A surface that mixes hydrophobic side chains with charged ones poses a double problem: a binder must cover the greasy parts without leaving nearby polar groups unpartnered. This site, on an F-box associated domain-containing protein from Caenorhabditis nigoni, offered such a mixture across helices, strands and loops. The binder was a nanobody, numbered here sequentially along its chain. All structures and outcomes were computed, from assessments of modelled interfaces, rather than measured.

Target sequence: MYIRIEIQLEQMKTILESWVAGRNREMEIGFFRIDKLTDQDHKALFSGIKTQDTQLTGVEITSFLVSTIDLHKMRFPSSTITVDIVRKSDGMRATVIEGDKRNMFVMVWSESNLRMIGQEID

Starting nanobody: QVQLVESGGGLVQAGGSLRLSCAASGFTLSKYYTWWYRQAPGKEREWVAAISSKGGRTWYADSVKGRFTISRDNAKNTVYLQMNSLKPEDTAVYYCNVIVFRGGGSVDRYWGQGTQVTVSA

Each trial mutated the template, meaning the best design so far. The first, Y33W in CDR1, was predicted to bind more tightly. Tyr33 had rested against the target's helical Ser63 and Phe64, hydrogen bonding to the backbone of Ile117 and, through its own backbone, to Gln119. Tryptophan preserved all this and added packing against Ser67 and Gln119, suggesting that its broader ring covered the surface better. Trp33 was carried forward.

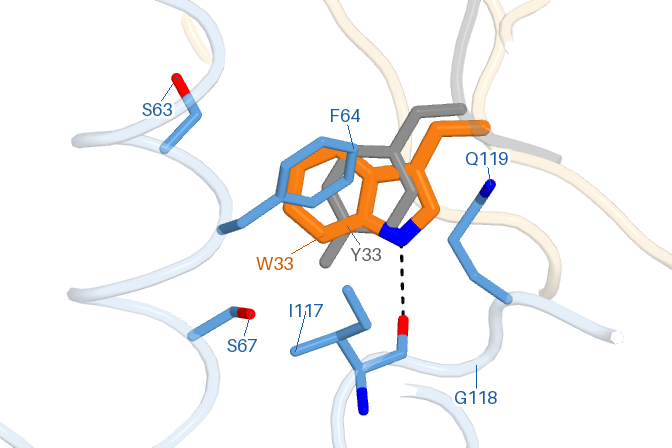
Y33W near the target's Ser63, Phe64, Ser67 and Gln119, with the old side chain gray, the new one orange and target residues blue. Throughout, dashed lines are the polar contacts of just the one model drawn; only those that persist from model to model count as bonds in the text.

With G104I in CDR3, predicted binding became much weaker. Gly104 had shared a backbone hydrogen bond with the target's Arg93, and the mutant could not be placed reliably. A branched side chain may have restricted a loop that needed glycine's freedom.

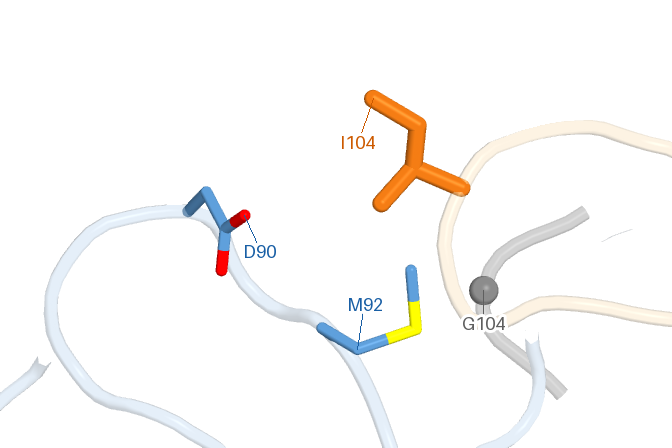
G104I beside the target's Asp90 and Met92.

Y32R+F101V was predicted to tighten binding. In CDR1, Arg32 exchanged tyrosine's contact with the target's Gln119 for a salt bridge to Asp122. In CDR3, Val101 still touched the target's Trp109 and Gln119 but no longer reached Leu56, Phe64 or Leu114. The new charge pair may have outweighed the lost packing, though neither mutation was tested alone. Both entered the template.

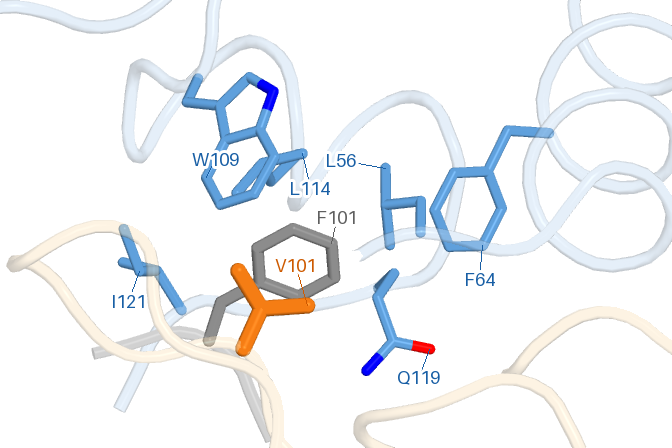
F101V among the target's Leu56, Phe64, Trp109, Leu114 and Gln119.

R109K, in CDR3, was predicted to bind far more weakly. The nanobody's Arg109 had formed a salt bridge with the target's Glu60 and a hydrogen bond to the Gln55 backbone. Lysine retains the charge with fewer hydrogen-bonding options, but the resulting model was too uncertain to show what went wrong.

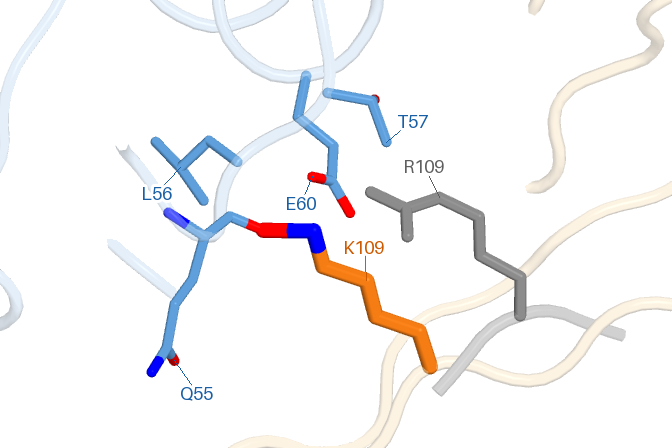
R109K near the target's Gln55 and Glu60.

V101F+G103R left predicted binding about the same. Phe101 recovered the target's Leu56, Phe64 and Leu114, while Arg103, replacing a CDR3 glycine at the fringe of the interface, paired with Glu111. The nanobody's Ser53 lost its hydrogen bond to the target's Gly118 backbone, but the contacts did not clearly explain why the gains brought no benefit. The template stayed unchanged.

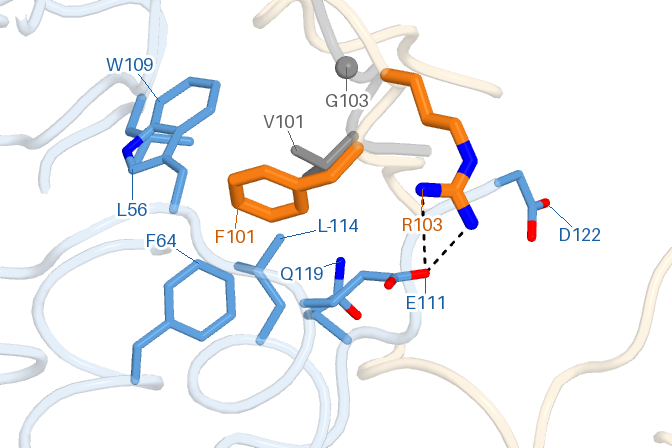
V101F+G103R with the target's Phe64, Trp109, Glu111 and Leu114.

For G103A+G105D, the prediction was much weaker binding, with no dependable model of the complex. Gly103 had only grazed the target's Ile121 and Asp122, and Gly105 its Gln55, Arg93 and Trp109. Since position 103 had accepted arginine, suspicion fell on Asp105 or the combination, without proof.

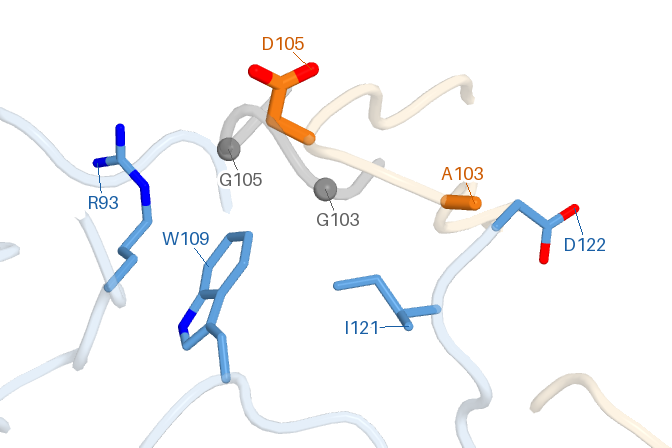
G103A+G105D laid onto the template's pose, near the target's Arg93, Trp109, Ile121 and Asp122.

R102H+V107S was also predicted to bind far more weakly. In CDR3, Arg102 had lightly contacted the target's Ile121 and Asp122, while Val107 leaned on Gln55 and Leu56. Small, polar serine might have uncovered the leucine, but the variant's position was unresolved and either mutation could have been responsible.

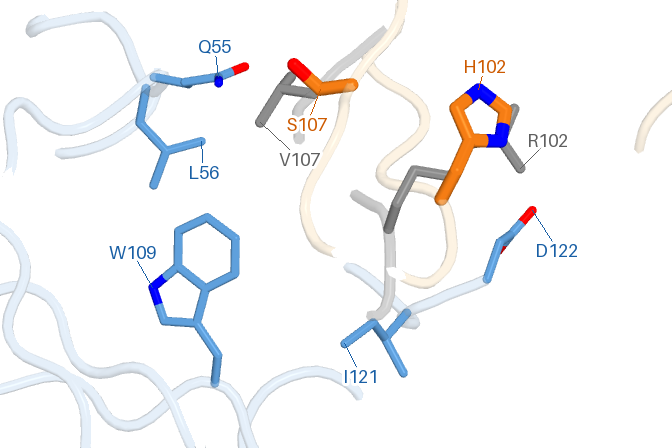
R102H+V107S superimposed on the template's pose, with the target's Gln55, Leu56, Ile121 and Asp122.

Predicted binding fell sharply with R32H+V107F, which likewise yielded no trustworthy arrangement. Histidine, shorter than arginine and mostly neutral, would be a poor partner for the target's Asp122. Phenylalanine might also have fitted badly beside the target's Gln55 and Leu56, and the two effects could not be separated.

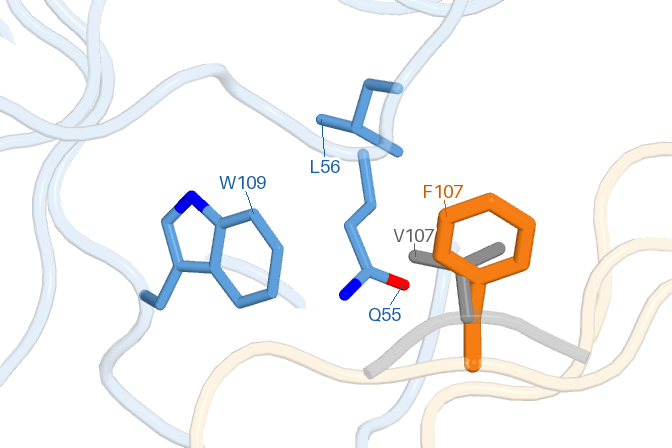
V107F laid onto the template's pose beside the target's Gln55, Leu56 and Trp109.

G104I, tried on the current template, was again predicted to bind much more weakly. Where glycine had just brushed the target's Arg93, isoleucine settled against Met92. Meanwhile, the nanobody's Lys31 and Trp33 lost backbone hydrogen bonds to the target's Glu120 and Gln119. A local hydrophobic gain apparently came at the price of disturbing CDR1.

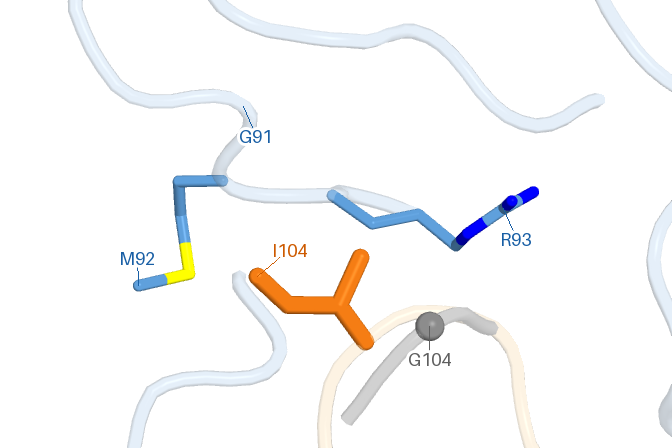
G104I next to the target's Gly91, Met92 and Arg93.

V101F+G103R+V107R was predicted to bind more tightly. Phe101 lay against the target's Phe64, Trp109, Leu114 and Gln119, and Arg103 paired with Glu111. Arg107 kept valine's contact with the target's Leu56 while reaching farther, to a salt bridge with Asp84 and a hydrogen bond with the Thr54 backbone, although it approached the like-charged Arg93. Elsewhere, the nanobody's Lys54 paired with the target's Glu120. Because the other two mutations had been neutral together, V107R appeared to make the difference in this setting. All three were retained.

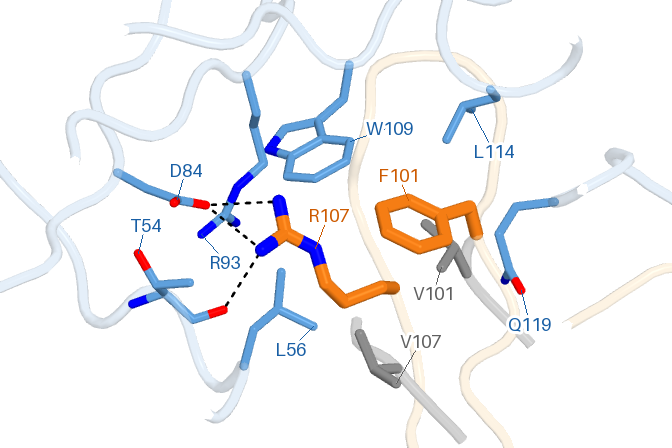
V101F and V107R with the target's Thr54, Leu56, Asp84, Arg93, Trp109 and Leu114.

S106D+R109K brought tighter predicted binding. In CDR3, Asp106 turned serine's glancing contact with the target's Arg93 into a salt bridge, perhaps also easing the repulsion felt by neighbouring Arg107. Lys109 held the target's Glu60 but gave up the Gln55 backbone. R109K alone had fared badly on an earlier template, so Asp106 was the likelier contributor, though the changed background left this uncertain. The pair joined the template.

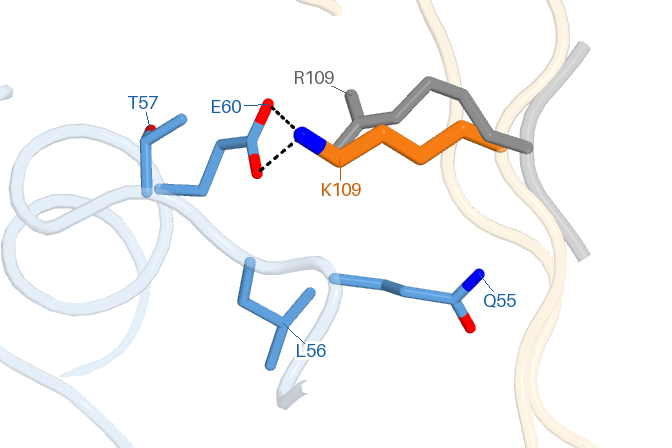
R109K beside the target's Gln55, Thr57 and Glu60.

S30A+R107L was predicted to weaken binding greatly. In CDR1, Ala30 lost serine's faint contact with the target's Glu120. Leu107 nestled against the target's Gln55, Leu56 and Trp109 but could not keep the bonds to Asp84 and Thr54, and the nanobody's Lys54 also lost its salt bridge. Extra hydrophobic contact seemed a poor substitute for arginine's polar reach, although S30A may have contributed.

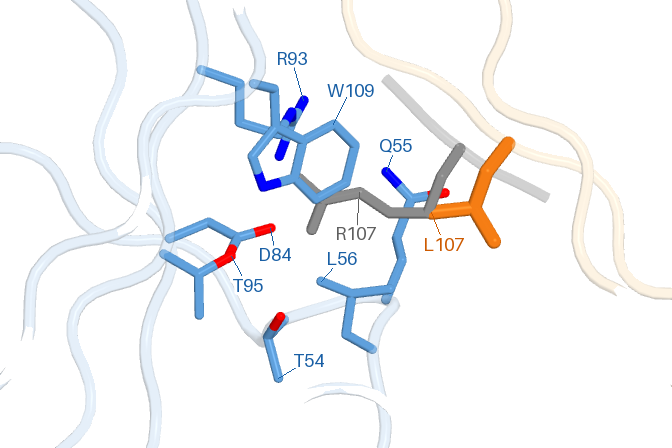
R107L among the target's Thr54, Leu56, Asp84, Arg93 and Trp109.

S30A+R32K+F101Y gave far weaker predicted binding and no credible placement. Besides removing the Ser30 hydroxyl, it shortened the side chain paired with the target's Asp122 and added a hydroxyl to the ring lying against Leu56, Phe64, Trp109 and Leu114. Burying that polar group could be costly, but no single cause was established.

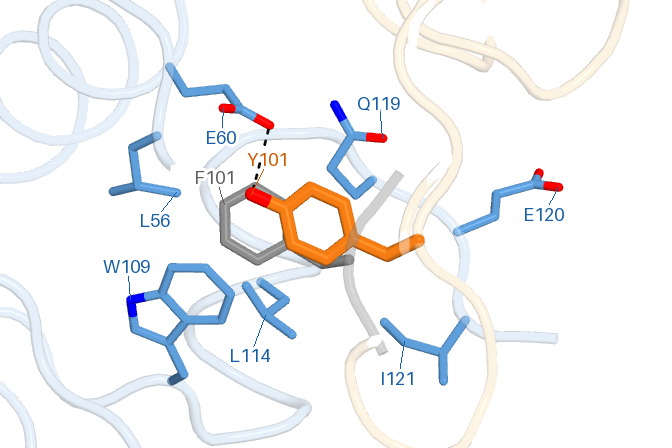
F101Y with the target's Leu56, Trp109, Leu114 and Gln119.

With R32M+I99S, binding was predicted to be much weaker, and the complex again could not be modelled with confidence. Methionine removed the charge facing the target's Asp122, while serine shrank a CDR3 side chain that had covered Leu56 and Glu60. Either loss might have unsettled the interface.

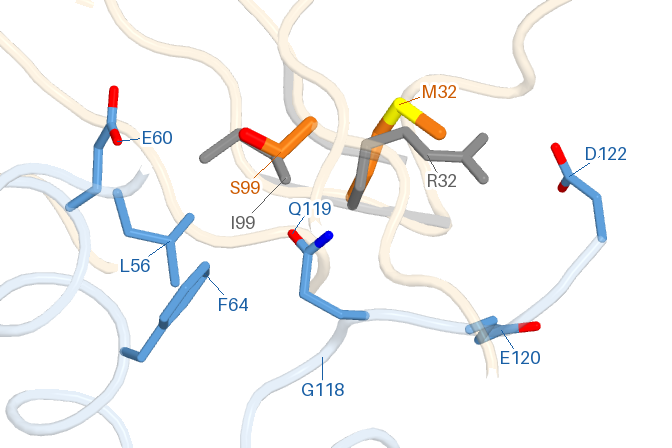
R32M+I99S overlaid on the template's pose, near the target's Leu56, Glu60 and Asp122.

The reversion W33Y was predicted to bind more weakly. Tyrosine gained a hydrogen bond to the target's Ser67 but lost contact with Val66. The nanobody's Trp35 also came away from the target's Ser63, and its Lys54 from Glu120. As in the first trial, the larger ring seemed the better fit, so Trp33 stayed.

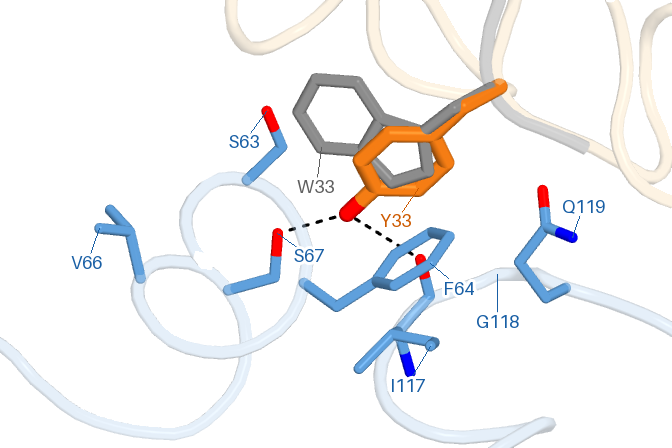
W33Y near the target's Ser63, Phe64, Val66 and Ser67.

The best design therefore carried Y32R+Y33W+G103R+S106D+V107R+R109K, with Phe101 restored. It was predicted to bind far more tightly than the starting nanobody, and its interface was modelled with confidence.

Final nanobody: QVQLVESGGGLVQAGGSLRLSCAASGFTLSKRWTWWYRQAPGKEREWVAAISSKGGRTWYADSVKGRFTISRDNAKNTVYLQMNSLKPEDTAVYYCNVIVFRRGGDRDKYWGQGTQVTVSA

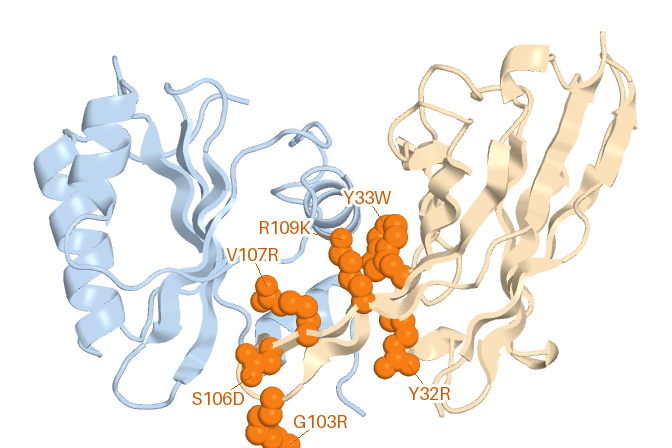
The whole final complex, with the target pale blue, the binder pale orange and side chains that differ from the start as orange spheres.

Overall, the predictions favored an aromatic and hydrophobic centre bordered by matched charges. The nanobody's Trp33, Trp35 and Trp59 covered the target's helix from Val59 to Val66, with tryptophan preferred to tyrosine at position 33. Its Ile99 and Phe101 lay over the target's Leu56 and the patch around Phe64, Trp109 and Leu114, although valine was tolerated at 101. Around them, the favored design placed positive side chains at binder positions 32, 54, 103, 107 and 109, facing the target's Asp122, Glu120, Glu111, Asp84 and Glu60 respectively, and an aspartate at 106 facing Arg93. Position 107 appeared best served by arginine, which combined nonpolar contact with polar reach.

The clearest thing to avoid was isoleucine in place of Gly104. Combinations that replaced Arg32 or Gly105, shrank Ile99, put tyrosine at 101 or substituted serine, phenylalanine or leucine at 107 were also disfavored, though individual blame remained uncertain. Even the conservative R109K was predicted to be tolerated only alongside other changes.